The target is DivIVA, a cell division initiation protein from Nocardiopsis, or possibly just one domain of it. The site combines a helical face, a short strand with neighbouring strand residues, and an adjoining loop.

Target sequence: MHPLAPALPEPEFDLVLRGFDRNQVADVIEHGLRALVSPGSSTISGEWLRAPEFDVVLRGLDRDQVLDYLGLLADRLDGRQDGTRPHTGS

Starting nanobody: QVQLAESGGGLVQAGGSLRLSCAASGRTFEIYTQGWFRQAPGKERDFVAGIIISNGATYYADSVKGRFTITRDNYKNTLYLQMDSLKPEDTAVYYCKGFVFDFSRRKLVNVWGQGTLVTVSS

Here is the predicted structure of the unmutated complex.
């Protein structure tokens, strides 16, 4: 475990009444994870992850669980992008 | 419940090749993506390669591009990792991962295999 980077928890979202469409959630989560693990393959931002547009459906994923996870993912993406910027020296 | 089982690990000389397999079994699940991760001793688990099930798009960590190839047989629910031009730094336990909706648990979750050891000697 890296002491300087908080571990990203495993994604786990319950099926509930009046939740987010699971196909849409899975798509957004995978785009975010792809951006973390392969930065050159994606241009998405933490802001994109924090403002998702999901349909609410009768049997969907728990909205708080999804939004909380996307917030963590967005924070991790912002930190990785900041950490990879060139150092200018002093 | 869905289960993933890796196989194909072993000892190989630098420059050699191995093919890993990951069989998905169980009923009542939907797989959205699958991937390979690896963990060397004393290190965190690192991404290796991934595949999006719906369109077959693949992506790779920079350290393995051009050397590793991820593929999937959708009928057998089996994921493969062809590893060519192996180096000692590829030595790790390799894990298969699926991002799945498990209808029996009513949850969208990652599922991990048990891991298979790959040792690359110089």
């Amino acid at each position: 475990m890296h002491p300087l980077a908080p571990a990203l928890p495993e994604p786990e979202f319950d099926l509930v009444l009046r939740g987010f469409d699971r196909n849409q959630v899975a798509d957004v989560i995978e785009h975010g994870l792809r951006a973390l693990v392969s930065p050159g393959s994606s241009t998405i931002s933490g802001e994109w992850l924090r403002a998702p547009e999901f349909d609410v459906v009768l049997r969907g994923l728990d909205r708080d669980q999804v939004l909380d996870y996307l917030g963590l993912l967005a924070d991790r993406l912002d930190g990785r992008q900041d950490g990879t910027r060139p150092h200018t020296g002093s | 419940q869905v289960q993933l089982a890796e196989s194909g690990g072993g000892l190989v000389q630098a420059g050699g090749s191995l093919r890993l397999s990951c069989a998905a079994s169980g009923r009542t699940f939907e797989i959205y993506t699958q991937g390979w991760f690896r963990q060397a001793p004393g290190k965190e688990r690192d991404f290796v390669a991934g595949i999006i099930i719906s369109n077959g798009a693949t992506y790779y960590a920079d350290s393995v591009k051009g050397r590793f190839t991820i593929t999937r047989d959708n009928y057998k629910n089996t994921l493969y990792l062809q590893m060519d031009s192996l180096k000692p730094e590829d030595t790790a336990v390799y894990y298969c991962k699926g991002f799945v909706f498990d209808f029996s648990r009513r949850k969208l979750v990652n599922v991990w295999g048990q891991g298979t050891l790959v040792t690359v000697s110089s």

Numbering runs sequentially along each chain, without an antibody scheme. All structures and outcomes here come from computation, and none has been measured by experiment.

At the start, the nanobody's CDR3 pairs backbone to backbone with the target strand at F13 and L15, and runs past the target loop at E10 to E12. CDR1 meets the target helix from R22 to E30, while CDR2 and the framework reach target R34 and V37. Mutations always refer to the nanobody, and each round is compared with the working design, the best one so far.

Problem. Evaluate the effect of R106→E, in CDR3, on affinity for the target.

Solution. No discernible effect is predicted. Either residue rests against target L15 and shares a backbone hydrogen bond with it. Glutamate adds a salt bridge to target R59, but that brings no clear gain here, and the working design keeps arginine.

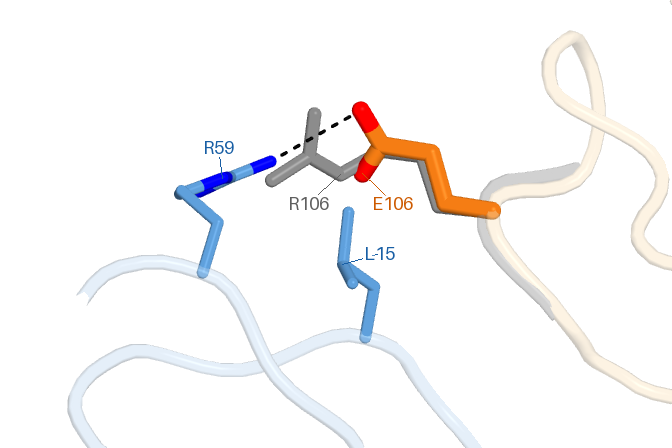
R106→E beside target L15 and R59, with the old side chain gray, the new one orange and target residues blue. Here and below, any dashes link polar atoms that lie close in one sampled model; only those that persist from model to model count as bonds in the text.

Problem. Classify the effect of K107→D, in CDR3, on affinity: enhancing, neutral, or detrimental?

Solution. Strongly detrimental, by prediction. Binder K107 forms salt bridges with target E12 and D14, whereas the aspartate variant cannot be placed reliably on the target. A negative charge between two carboxylates probably turns attraction into repulsion. Lysine stays.

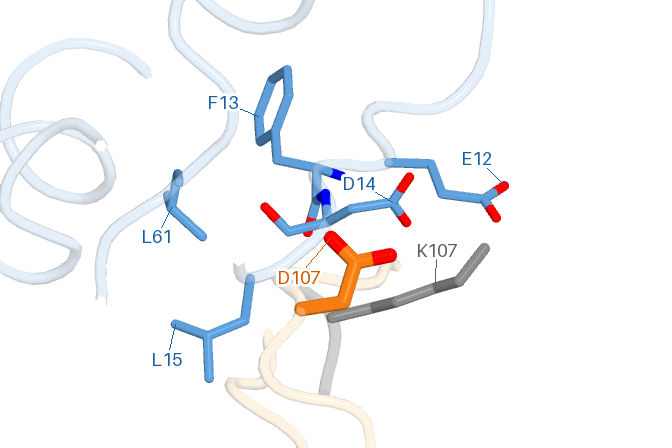
K107→D laid onto the earlier pose, with target E12, F13, D14, L15 and L61.

Problem. For binding to the target, is the CDR3 variant V109→S an upgrade or a downgrade?

Solution. A predicted upgrade, and it becomes the working design. Both valine and serine lie against target E12, and binder L108 loses its contact with target A26, so the contacts do not explain the gain. A small polar side chain may simply sit more comfortably beside a carboxylate.

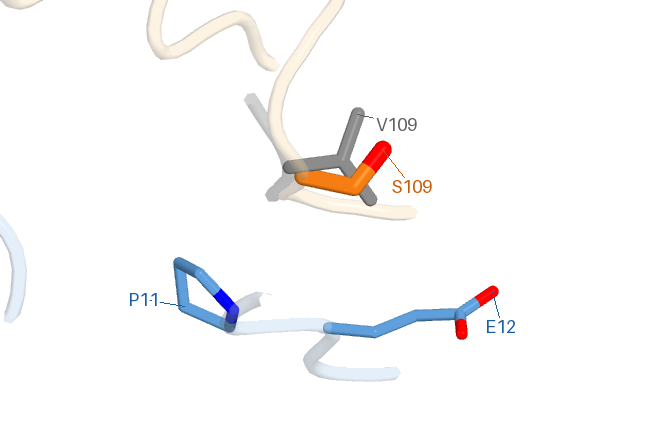
V109→S next to target P11 and E12.

Problem. Indicate whether Y32→M in CDR1, together with Y59→K in CDR2, raises, lowers, or preserves binding.

Solution. The pair roughly preserves predicted binding and is not adopted. Methionine covers target R22, N23 and A26 as tyrosine does, without its hydrogen bonds to the first two. At position 59, lysine still touches target R34 but gives up target V37 and a hydrogen bond to target E30. Binder G50 gains a backbone hydrogen bond to target R34, while binder L108 loses its side-chain contact with target F13. Neither tyrosine looks indispensable, though opposing effects could be cancelling.

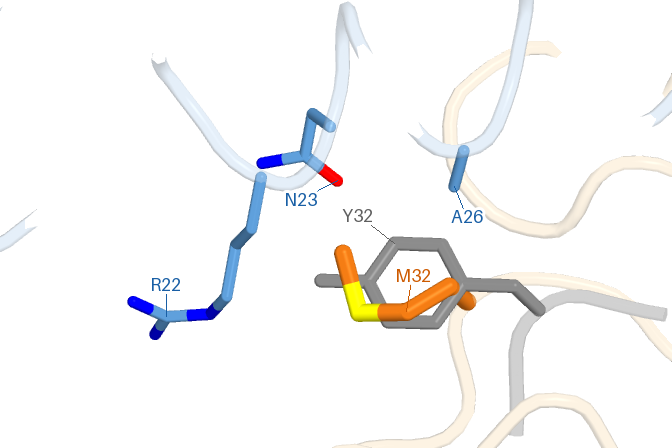
Y32→M against target R22, N23 and A26.

Problem. Would S109→D tighten or loosen the grip on the target?

Solution. Loosen it, in the model. Aspartate touches target E12 just as serine does, but brings a like charge close to it, a likely source of repulsion. Binder R106 also ends up near the positive target R59. Serine stays.

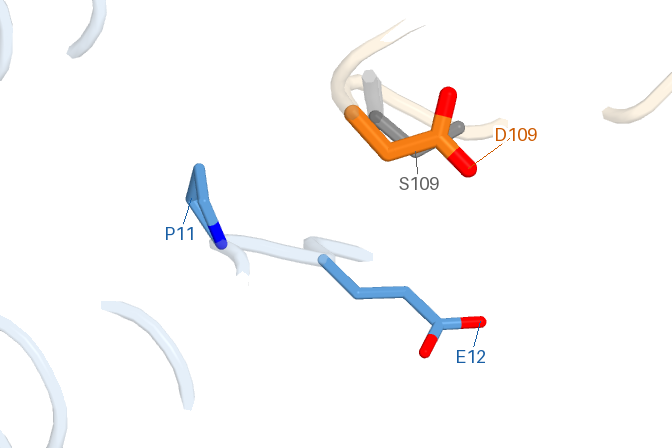
S109→D beside target P11 and E12.

Problem. Predict the outcome of E30→T in CDR1, with F99→W in CDR3, on complex formation.

Solution. Complex formation is predicted to be strongly disfavoured. Binder E30 has a salt bridge to target R22, which threonine only grazes. Tryptophan keeps the phenylalanine's contacts with target P11, F13, A26 and I29, adding target E30 and a hydrogen bond to the P11 backbone. However, binder N110 loses target P11, and binder W112 loses its hydrogen bond to target E10. The missing salt bridge, the larger ring, or both could be responsible. Both are discarded.

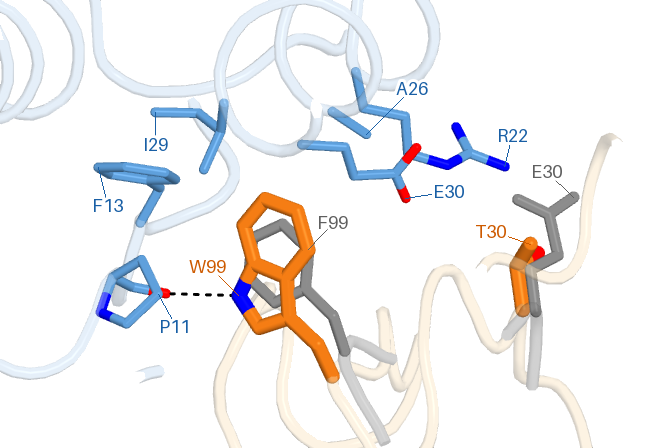
F99→W and E30→T with target P11, F13, R22, A26, I29 and E30.

Problem. Evaluate the effect of F101→Y with F103→I, both in CDR3, on affinity.

Solution. Predicted affinity falls sharply, and no dependable complex emerges. In the working design, which is unchanged, F101 lies against target L15 and R22, and F103 also leans on that arginine. Aromatic faces suit an arginine's flat, charged end, but this pair cannot tell us which ring matters.

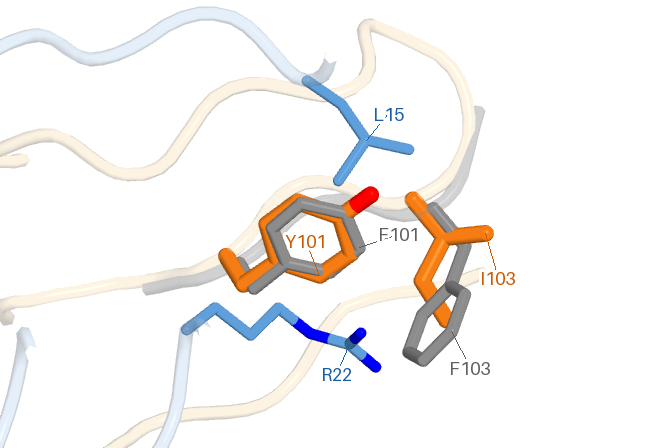
F101→Y and F103→I near target L15 and R22.

Problem. Classify F101→Y on its own: enhancing, neutral, or detrimental?

Solution. Severely detrimental in the prediction, again with no trustworthy binding geometry. One added hydroxyl is enough, so the previous round says little about position 103. The space by target L15 and R22 probably favours a wholly nonpolar ring. Phenylalanine stays.

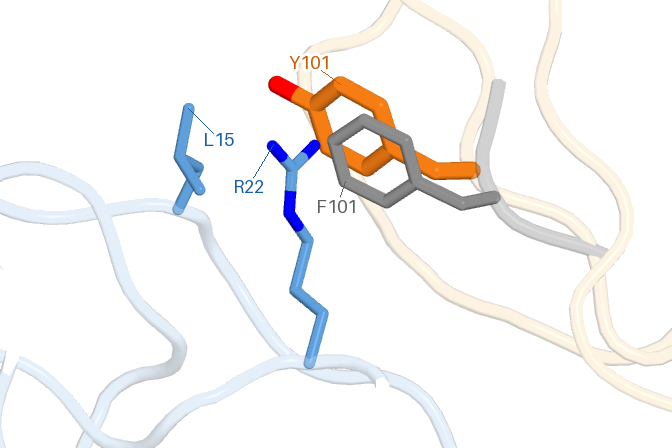
F101→Y with target L15 and R22.

Problem. Is the CDR3 variant carrying L108→T and N110→Y an upgrade or a downgrade?

Solution. A large predicted downgrade, with no convincing placement on the target, so it is dropped. Binder L108 pairs its backbone with target F13 and nestles against F13 and L61. Binder N110 hydrogen bonds to target E10 and touches P11. Threonine may fill the leucine's hydrophobic niche poorly, but the tyrosine could also be at fault.

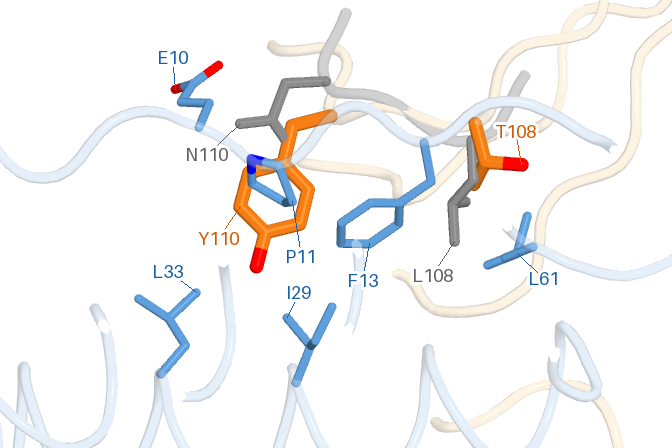
L108→T and N110→Y among target E10, P11, F13, I29, L33 and L61.

Problem. Indicate whether R106→E with N110→F raises, lowers, or preserves binding.

Solution. The pair raises predicted binding, and both mutations enter the working design. Glutamate again keeps the L15 contacts and forms a salt bridge to target R59. Phenylalanine gives up the hydrogen bond to target E10 but lies across target E10, P11 and L33, extending the nonpolar contact to the helix. Binder Y59 loses target V37. Since R106→E alone was neutral earlier, the ring is a plausible source of the gain, but it is never tested alone.

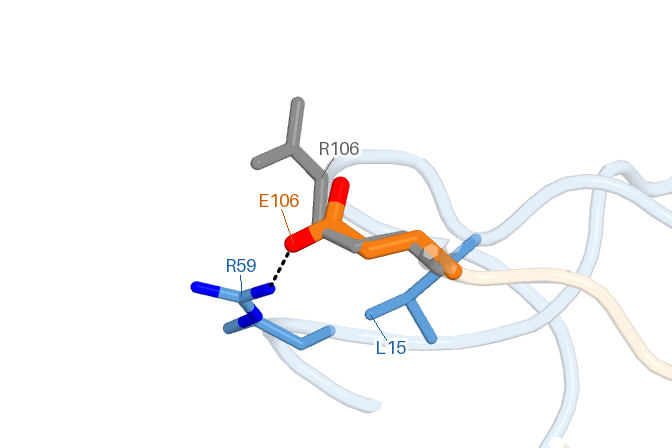
R106→E with target L15 and R59.

Problem. Would E106→R with L108→R tighten or loosen the grip?

Solution. Loosen it greatly, by prediction, leaving no reliable arrangement of the two chains. Reverting position 106 removes the partner for target R59, although earlier designs tolerate arginine there. Suspicion therefore leans toward position 108, where a charge replaces the leucine against target F13 and L61. Neither mutation is kept.

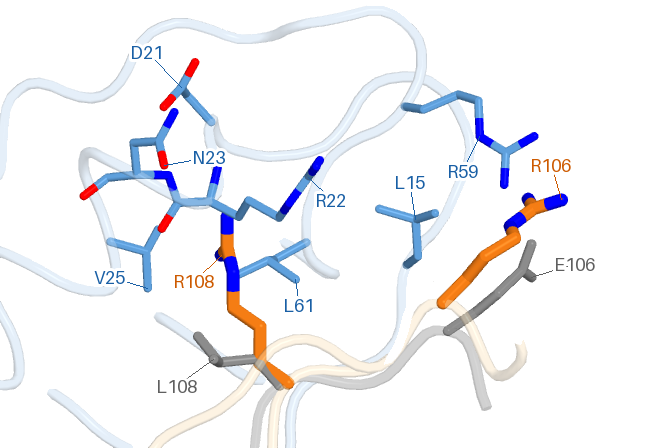
L108→R and E106→R laid onto the earlier pose, with target L15, D21, R22, N23, V25, R59 and L61.

Problem. Predict the outcome of Y32→W on complex formation.

Solution. The model strongly disfavours the complex and cannot settle on its shape. Tyrosine hydrogen bonds to target R22 and N23 and rests on both, as well as on A26. Methionine was tolerated without those bonds in a double mutant, so the bulk of tryptophan is the likelier problem. The mutation is set aside.

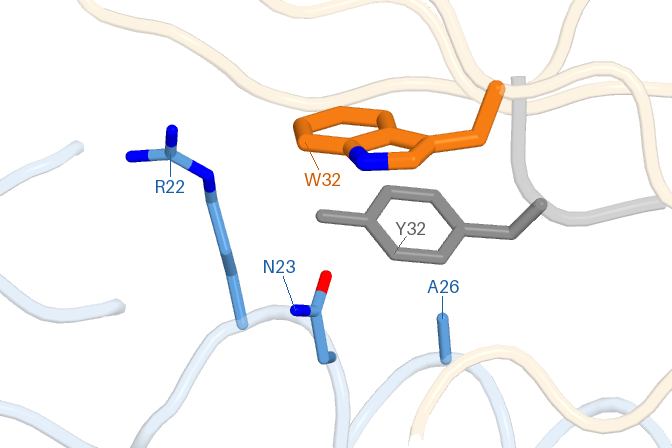
Y32→W at target R22, N23 and A26.

Problem. Evaluate the effect of L108→H on affinity.

Solution. Computed affinity drops steeply. Histidine keeps the backbone bond to target F13 and the contacts with F13 and L61, even adding target L15 and R22. But the nanobody shifts: its F101 and F103 both leave target R22, and its E106 no longer rests on target L15. A new salt bridge from binder K97 to target E30 does not compensate. A polar ring seems a poor fit for this hydrophobic niche, and leucine stays.

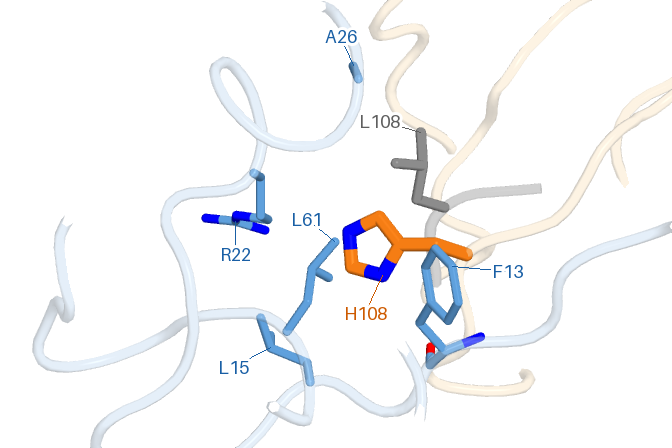
L108→H among target F13, L15, R22, A26 and L61.

Problem. Classify F101→N with S109→G: enhancing, neutral, or detrimental?

Solution. Heavily detrimental, as modelled, and no credible complex is found. Asparagine removes the ring from target L15 and R22, while glycine removes the side chain from target E12 and may make CDR3 floppier. The earlier tyrosine result makes position 101 a suspect, though the two effects are not separated. Neither carries forward.

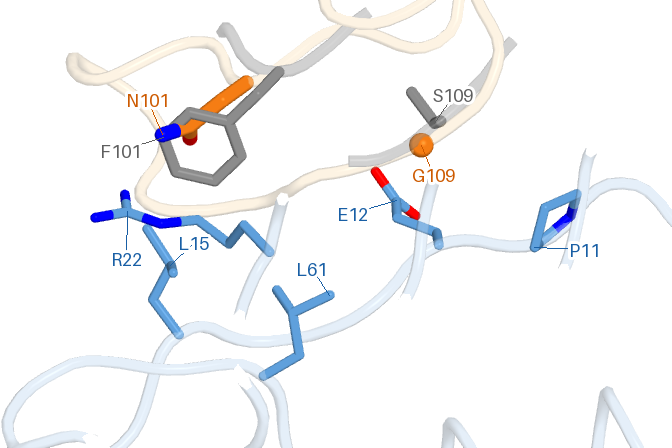
F101→N and S109→G with target P11, E12, L15, R22 and L61.

Problem. Is the F99→G variant an upgrade or a downgrade?

Solution. A major predicted downgrade. Binder F99 spans target P11, A26 and I29, whereas glycine makes no lasting contact. The nanobody slips, breaking the salt bridge from its E30 to target R22 and the hydrogen bond from its T33 to target E30. New framework contacts around target V37 do not make up for this. The ring appears to brace the wider interface, and it stays.

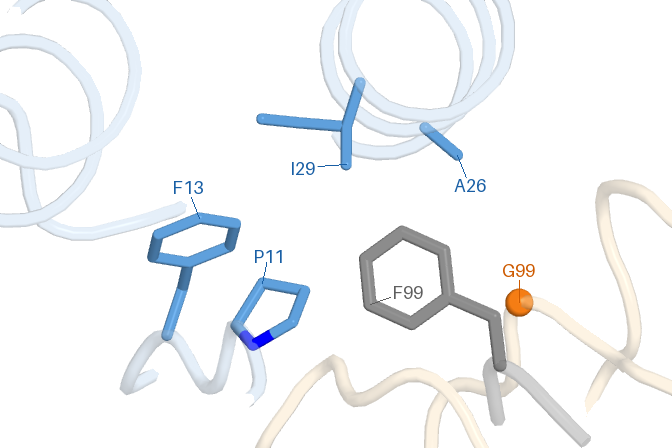
F99→G with target P11, F13, A26 and I29.

Problem. Indicate whether S109→N raises, lowers, or preserves binding.

Solution. It lowers predicted binding. Asparagine still touches target E12, but binder R105 loses a salt bridge to that residue, while binder Y59 and Y60 pick up target V37 and S38. Asparagine is uncharged, so size may matter here as well as charge. The working design keeps serine.

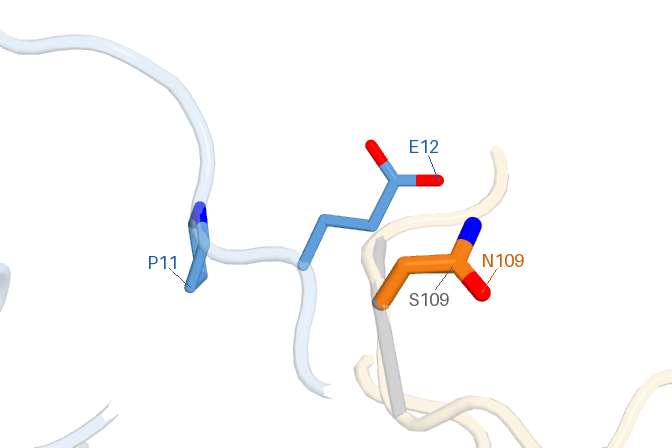
S109→N next to target P11 and E12.

Problem. Would Y32→K tighten or loosen the grip?

Solution. Tighten it, according to the model, and lysine joins the working design. It keeps the hydrogen bond to target N23 and lies along target R22 and A26. It also loses the hydrogen bond to R22 and puts a positive charge near it, so the contacts do not readily explain the gain. A slender, flexible chain with a polar tip may fit here better than a ring.

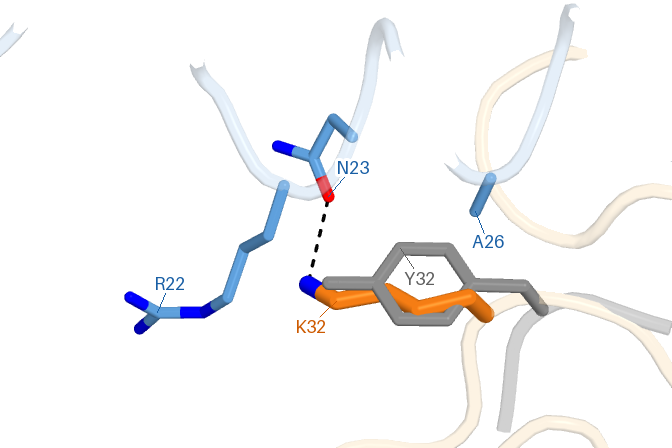
Y32→K beside target R22, N23 and A26.

The best design overall carries Y32→K, R106→E, V109→S and N110→F. It is predicted to bind far better than the starting nanobody, with a confidently modelled interface.

Final nanobody: QVQLAESGGGLVQAGGSLRLSCAASGRTFEIKTQGWFRQAPGKERDFVAGIIISNGATYYADSVKGRFTITRDNYKNTLYLQMDSLKPEDTAVYYCKGFVFDFSREKLSFVWGQGTLVTVSS

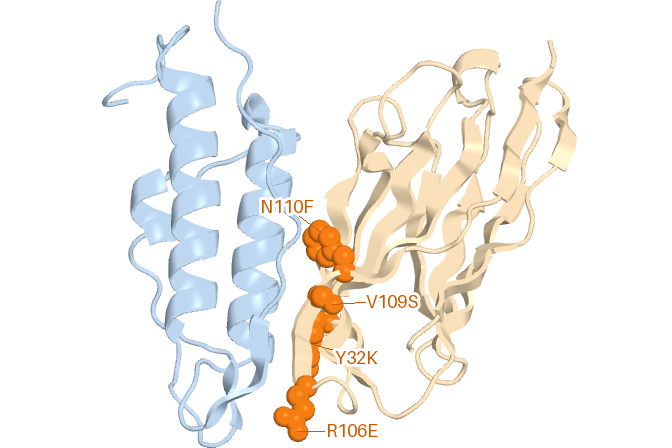
The final complex, with the target pale blue, the binder pale orange and the side chains that differ from the start as orange spheres.

What does this target want from a binder? The predictions favour a CDR3 that pairs with the target strand through positions 106 and 108 and presents nonpolar side chains beside it. That means phenylalanine at 99 for target P11, A26 and I29, phenylalanine at 101 for target L15 and R22, and leucine at 108 for target F13 and L61. Phenylalanine at 110, reaching target L33, is favoured in combination with glutamate at 106, facing target R59.

Around that core, they favour a positive residue at 107 for target E12 and D14, a small uncharged serine at 109, and a flexible lysine at 32 that hydrogen bonds to target N23. The best design also retains its E30 and F103 against target R22, though neither is tested alone.

The predictions argue against acidic residues at 107 or 109, asparagine at 109, polar groups at 101 or 108, removal of the ring at 99, and tryptophan's bulk at 32. Extra contacts at one position are of little value if they dislodge the rest of the interface.